Redesigning a minibinder against a hemerythrin-like protein

The starting design is a 73-residue minibinder that lays two helices against a helical face of a hemerythrin-like domain-containing protein from Candidatus Glassbacteria. All structures and binding effects here come from a computer model, not from measurement.

Target: MVAIDELLHEHRAVETMLEVLDRLCGKLAEGGKKELNDLKSILEFLEVFVDKCHHAKEEKELFPALRESGRRKWEGEIEELLADHEKGRALVHELKASLGSVPSSMNAAHAATTAKAREYIALLNEHIENEEKLFQAADKLLSQSRQQELKTRFDKIEAERIGPGRHEQFHRLIDSLKAEYLR

Starting binder: NRRRLRRRINRRIFAIFNRLTDRFFRQYFQIRRIFRRHRHNPRVRRRFRRLYRRMNRIMERIQREFEELLQAQ

Co-folded model of the target and the binder:
Amino acid sequence: MVAIDELLHEHRAVETMLEVLDRLCGKLAEGGKKELNDLKSILEFLEVFVDKCHHAKEEKELFPALRESGRRKWEGEIEELLADHEKGRALVHELKASLGSVPSSMNAAHAATTAKAREYIALLNEHIENEEKLFQAADKLLSQSRQQELKTRFDKIEAERIGPGRHEQFHRLIDSLKAEYLR
Amino acid sequence: NRRRLRRRINRRIFAIFNRLTDRFFRQYFQIRRIFRRHRHNPRVRRRFRRLYRRMNRIMERIQREFEELLQAQ
Repeated sequence: MVAIDELLHEHRAVETMLEVLDRLCGKLAEGGKKELNDLKSILEFLEVFVDKCHHAKEEKELFPALRESGRRKWEGEIEELLADHEKGRALVHELKASLGSVPSSMNAAHAATTAKAREYIALLNEHIENEEKLFQAADKLLSQSRQQELKTRFDKIEAERIGPGRHEQFHRLIDSLKAEYLR
Repeated sequence: NRRRLRRRINRRIFAIFNRLTDRFFRQYFQIRRIFRRHRHNPRVRRRFRRLYRRMNRIMERIQREFEELLQAQ
């Protein structure tokens, strides 16, 4: 499996979970323990699968490889994508903080959480669209052997940042939440 | 008393806000699905990006106005 195809596959998983998050936001006003636990699971997915693993593959391996191979042709696009990663990191942090601050008013808490979650959804969906333009260029520029080398480095990042069995657990989580919220 | 009335008004305002944003994002995801099908067409990509920016600005303004209303109350 080539490195770009792995990242594209992960984008499809992220997009599914973003739609799940939106549907969950619509149900937060009724605020059961199940919905709160599902939100916590989604935030862990965004922090670990998306930021600590998927973005790390891009930041530590793919973007440097493009900078070297493309002679800095893509520098502006890469800087914008890196800025998106930082914004997304901040939004996930703020979302987690809003859950730790159990408020005196449930309506205010749900509105603030919903607003922040939907800001994240919009950011990440546009980010993915812009990033996949760069992936198309990367797929043409990087040889098959270079992509295999990147794939090996991605595997090391995944082992370090997620650990054994967690990748499959996240995919089972996506499938379960998709069946619950996207019907 | 004024505290109870304020809480009741805020609860209704938040319910309306939540329903509107739910409808907005359901349309957003429907539009996104159409865009994904045609994303390699530069005209579709450019028009969809303009729509996304407009939709996001409207949502940010609505959210900011709600936050200001809550802080003023």

On the binder's first helix, F14 rests near target A111, F25 and F29 cover the area around target D22, and the binder's own D22 pairs with target R118. Arginines from both helices and the loop face the acidic target residues E15, E126, E129 and E132. Each variant is compared with its parent, the best design so far. Changes are always in the binder, and target residues are marked as such.

The first variant combines R32Q and R45N. R32 forms salt bridges with target E15 and E129 and a hydrogen bond with target N125, while R45, on the second helix, pairs with target E129. Predicted binding is essentially unchanged, so the parent stays. Q32 keeps the hydrogen bond and N45 has no lasting contact. A new bridge from binder R39 to target E15 may offset the losses.

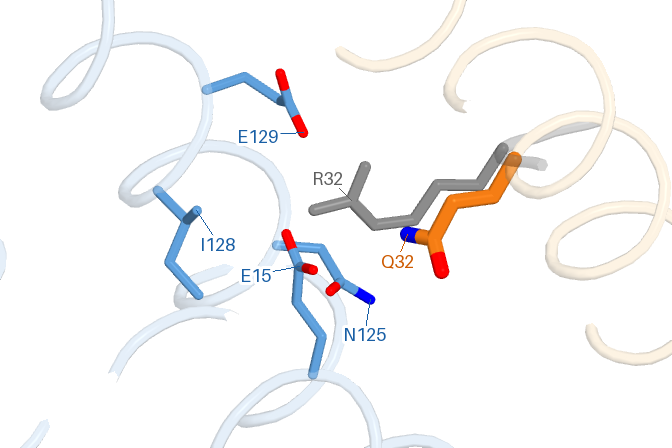
R32Q, with the old side chain gray, the new one orange, and target E15, N125 and E129 blue. Dashes in these pictures mark polar contacts in a single prediction; the discussion ignores those that don't recur across predictions.

R11I replaces a first-helix arginine lying against target N107. The variant ranks about level with the parent and is not kept. I11 finds no steady partner, suggesting that the arginine's contact contributes little.

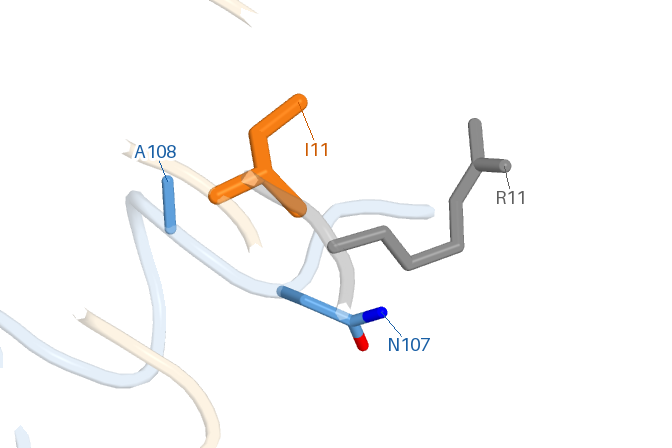
R11I beside target N107 and A108.

F29K puts a lysine where a ring covers target E19, D22 and I121. This is predicted to destabilize the complex severely, and the model cannot place the binder reliably. Despite the nearby acids, the site probably needs broad nonpolar packing more than a positive charge.

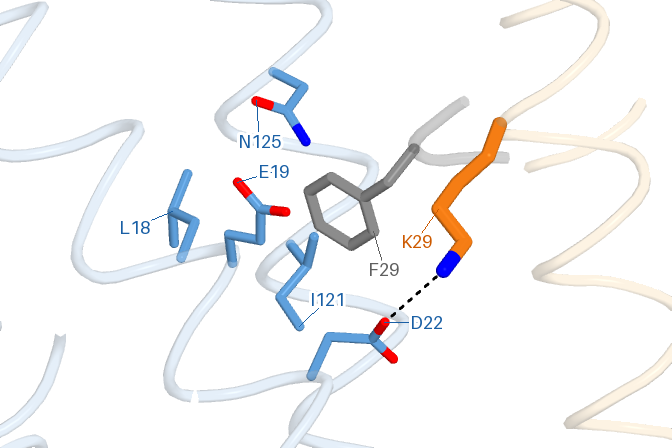
F29K near target L18, E19, D22 and I121.

N56F changes a second-helix residue that only grazes target A122 and E126. The modelled interface is about as good as before, and the parent stands. F56 settles against target A122, but binder R32 and R45 lose hydrogen bonds, perhaps cancelling the gain.

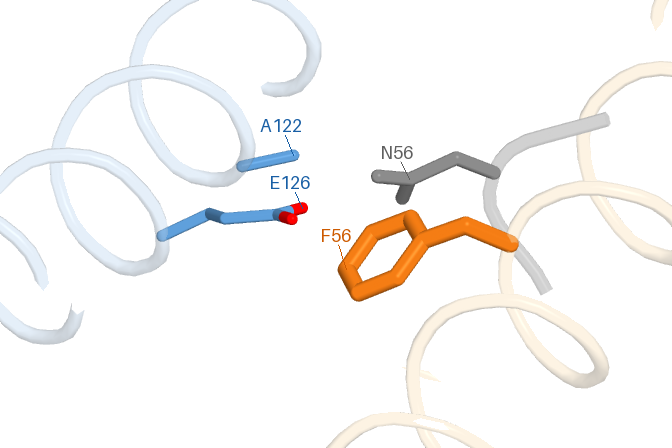
N56F with target A122 and E126.

R45F removes the arginine that pairs with target E129 and sits near the like-charged target K133. Predicted binding holds about steady, and the change is left behind. The ring leans on target K133 and binder Y52 gains contacts with target N125 and E126, which may compensate for the lost bridge.

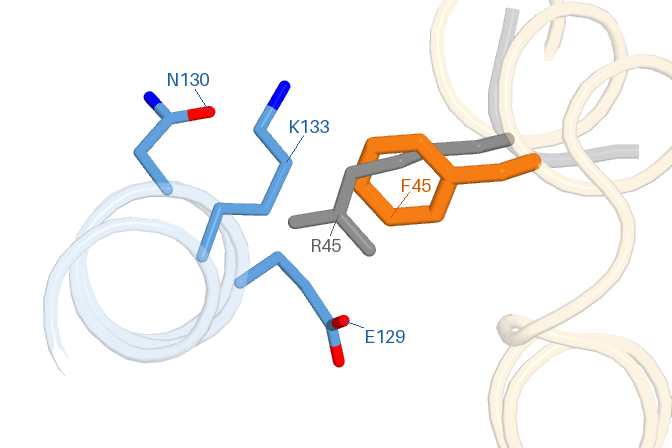
R45F beside target E129, N130 and K133.

R32A trims away the first-helix side chain that reaches target E15, N125 and E129. Predicted binding is greatly improved, and this becomes the parent. A32 makes no steady contact, but binder R36 takes over the hydrogen bond to target N125, packs against target E15 and escapes the like charge of target R12. Alanine plausibly makes room for R36, whereas the earlier glutamine still occupies target N125.

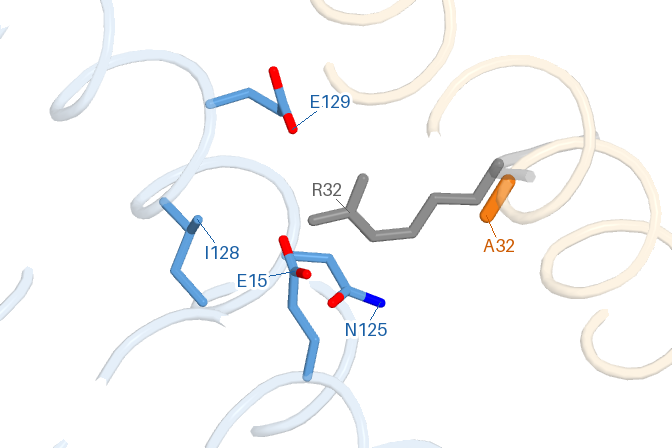
R32A with target E15, N125 and E129.

F25I swaps out the ring lying across target D22, R118 and I121. The variant ranks far lower, with no dependable binding pose. Isoleucine is also hydrophobic, but its shorter, branched shape probably cannot cover the same surface.

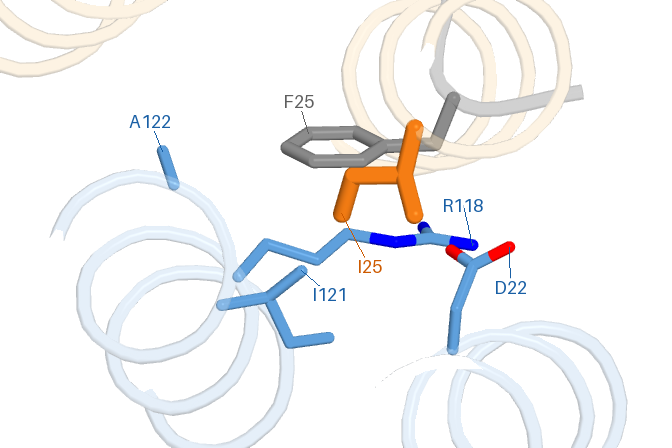
F25I overlaid on the parent's pose, near target D22, R118 and I121.

T21S removes a methyl group from a first-helix residue that hydrogen bonds to target R118. The change is predicted to strengthen binding and is carried forward with R32A. S21 only brushes target R118 and no new contact appears, so the contacts do not explain the gain.

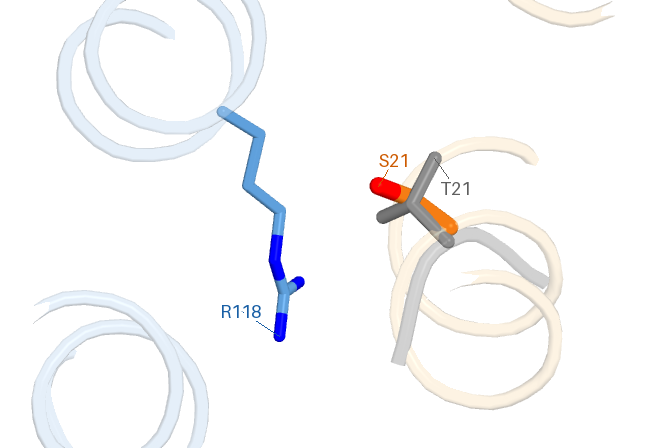
T21S beside target R118.

F14L replaces the ring resting on target A111. The modelled interface deteriorates sharply. L14 hardly reaches that alanine, suggesting that such a small target side chain takes a large partner to close the gap.

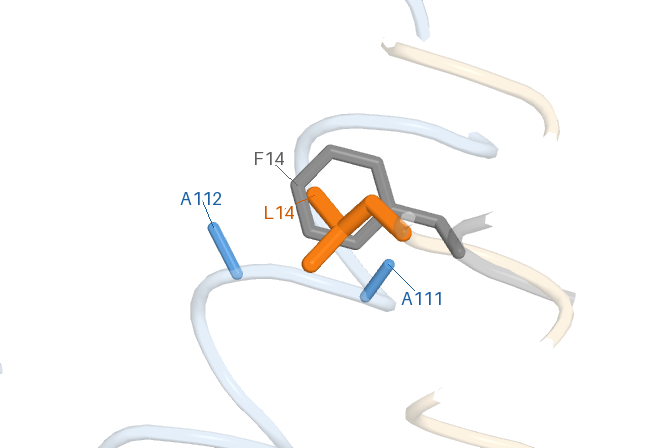
F14L near target A111 and A112.

F25Y and R36G come together. In this parent, F25 contacts target R118 and I121, while R36 bonds to target E15 and N125. Predicted binding is reduced. The binder sits differently, with Y25 against target D22 and R118 and G36 out of steady contact. The added hydroxyl, the missing arginine or glycine's tendency to loosen helices could each be responsible.

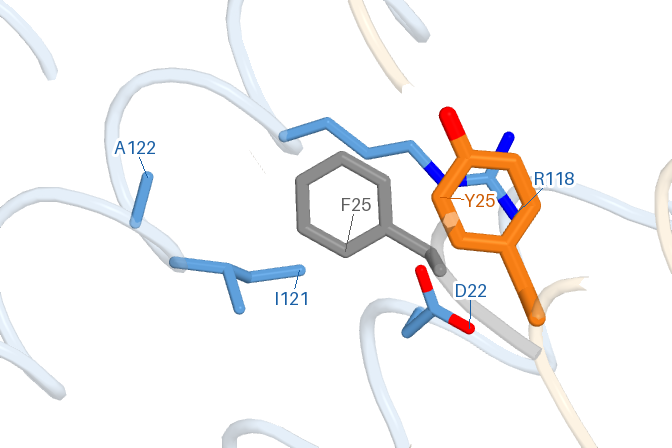
F25Y with target D22, R118 and I121.

S21Q and D22W alter neighbors facing target R118, which the serine skims and the aspartate holds in a salt bridge. The pair is predicted to weaken binding greatly, and no reliable pose emerges. Lost charge pairing and crowding are both plausible, but the two changes cannot be separated.

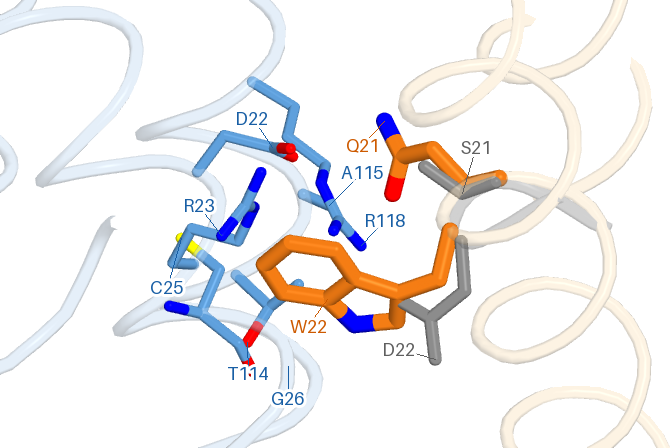
S21Q and D22W overlaid on the parent's pose, near target R23, G26, T114 and R118.

F14N is paired with R49L. F14 covers target A111, and R49, on the second helix, lies along target E129 and K133. This variant ranks far below the parent, and its placement is uncertain. Losing the ring may be enough, given F14L, although R49L could contribute.

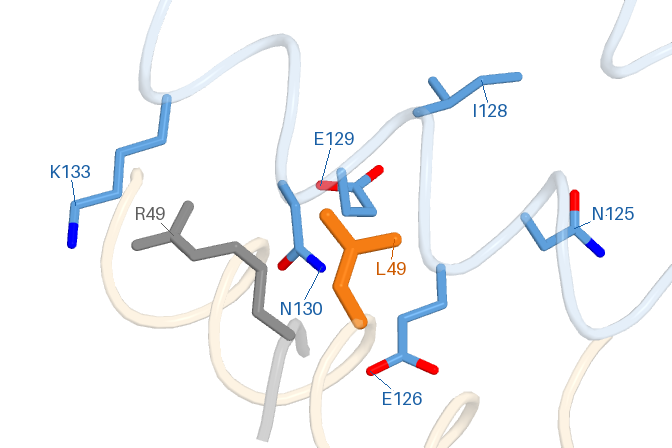
R49L overlaid on the parent's pose, near target E126, E129, N130 and K133.

R11H and M59Y change one residue on each helix, neither in steady contact with the target in this parent. The modelled interface improves, and both are kept. H11 hydrogen bonds to target N107, Y59 lies against target R118, and binder R39 gains a bridge to target E129. Either new side chain could be helping by engaging an idle position.

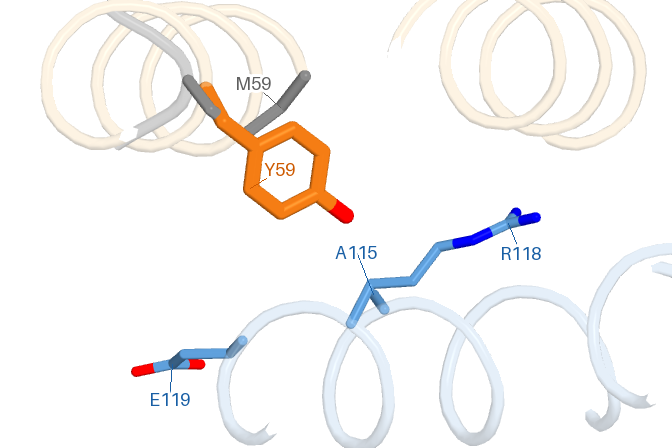
M59Y beside target A115, R118 and E119.

F25I is tried on this new parent, where the ring again spans target D22, R118 and I121. It is predicted to destabilize the complex greatly, leaving no trustworthy pose. The added contact from Y59 apparently cannot stand in for F25.

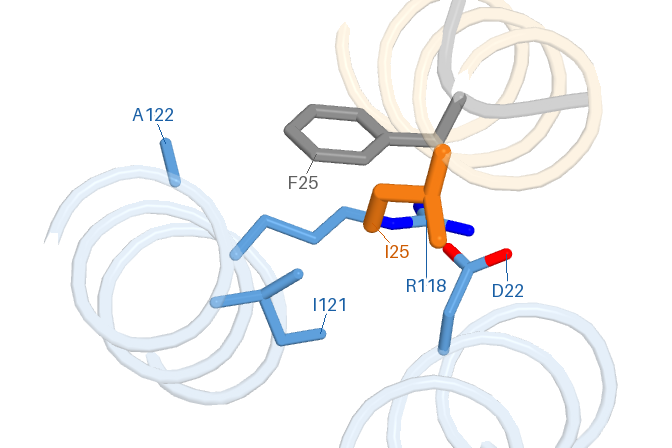
F25I overlaid on the parent's pose, with target D22, R118, I121 and A122.

D22A removes the binder carboxylate that pairs with target R118. The variant ranks lower. A22 scarcely reaches the arginine and other contacts hold, so the missing salt bridge is the likely cause.

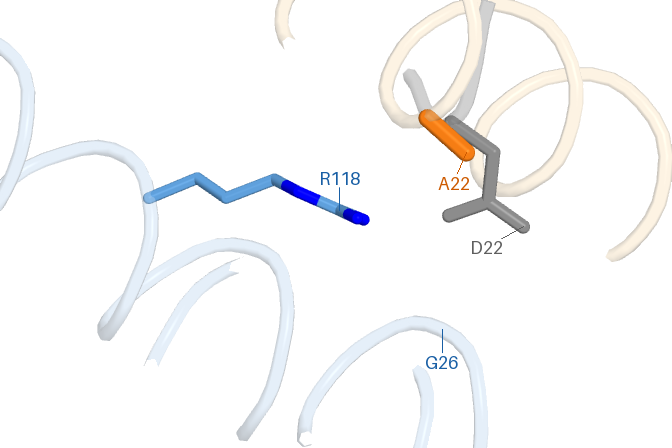
D22A near target G26 and R118.

D22A is then combined with R45F, removing the bridge to target R118 along with those R45 now makes to target E129 and E132. Predicted binding is sharply reduced. A22 and F45 only graze target R118 and E132, respectively. The drop exceeds that of D22A alone, pointing to an added cost from R45F.

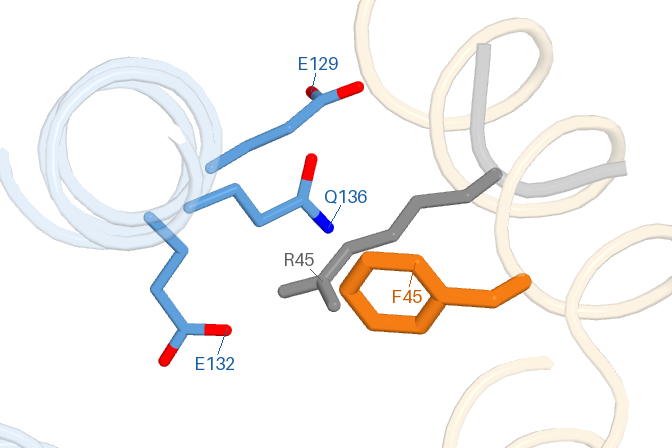
R45F in the double variant, with target E129, E132 and Q136.

R45F by itself gives up the bridges to target E129 and E132 while leaving binder D22 intact. It is predicted to weaken binding greatly. F45 makes only glancing contact with target E129, and binder R49 and N56 lose contacts too. The same change is neutral in the starting design, so R45 seems to matter more once it also engages target E132, in an interface where the ring no longer finds target K133.

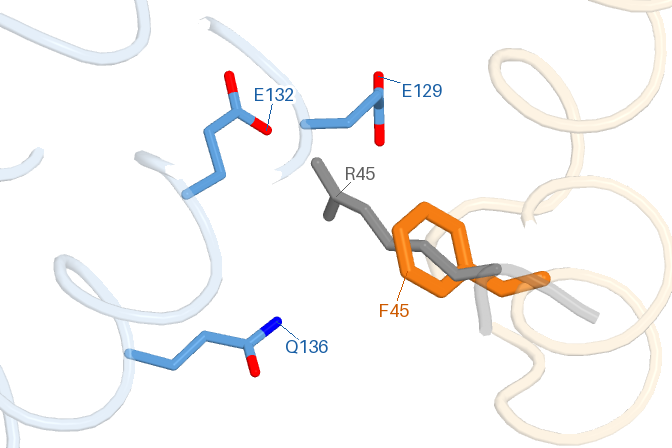
R45F alone, with target E129, E132 and Q136.

The best design overall carries R11H, T21S, R32A and M59Y. It ranks far higher than the start, and its interface is predicted with confidence.

Final binder: NRRRLRRRINHRIFAIFNRLSDRFFRQYFQIARIFRRHRHNPRVRRRFRRLYRRMNRIYERIQREFEELLQAQ

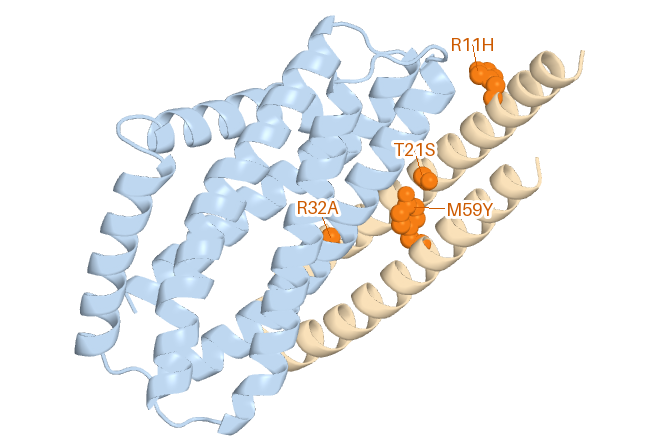
The final complex, with the target pale blue, the binder pale orange, and the R11H, T21S, R32A and M59Y side chains as orange spheres.

For this target, the predictions favor a row of phenylalanines on the binder's first helix: F14 over target A108 and A111, with F25 and F29 around target D22 and I121. Target R118 is best met by an acid at binder position 22 and a small serine at 21. The acidic patch of target E15, E129 and E132 suits the binder's R36, R39 and R45, with a small side chain at 32 that appears to leave R36 room. H11 and Y59 are favored as a pair.

The predictions argue against aliphatic or polar replacements for those phenylalanines, bulk at both 21 and 22, and removing the charge from binder D22 or, in the refined interface, R45. A change that looks harmless in one parent needs checking again once its neighbors have changed.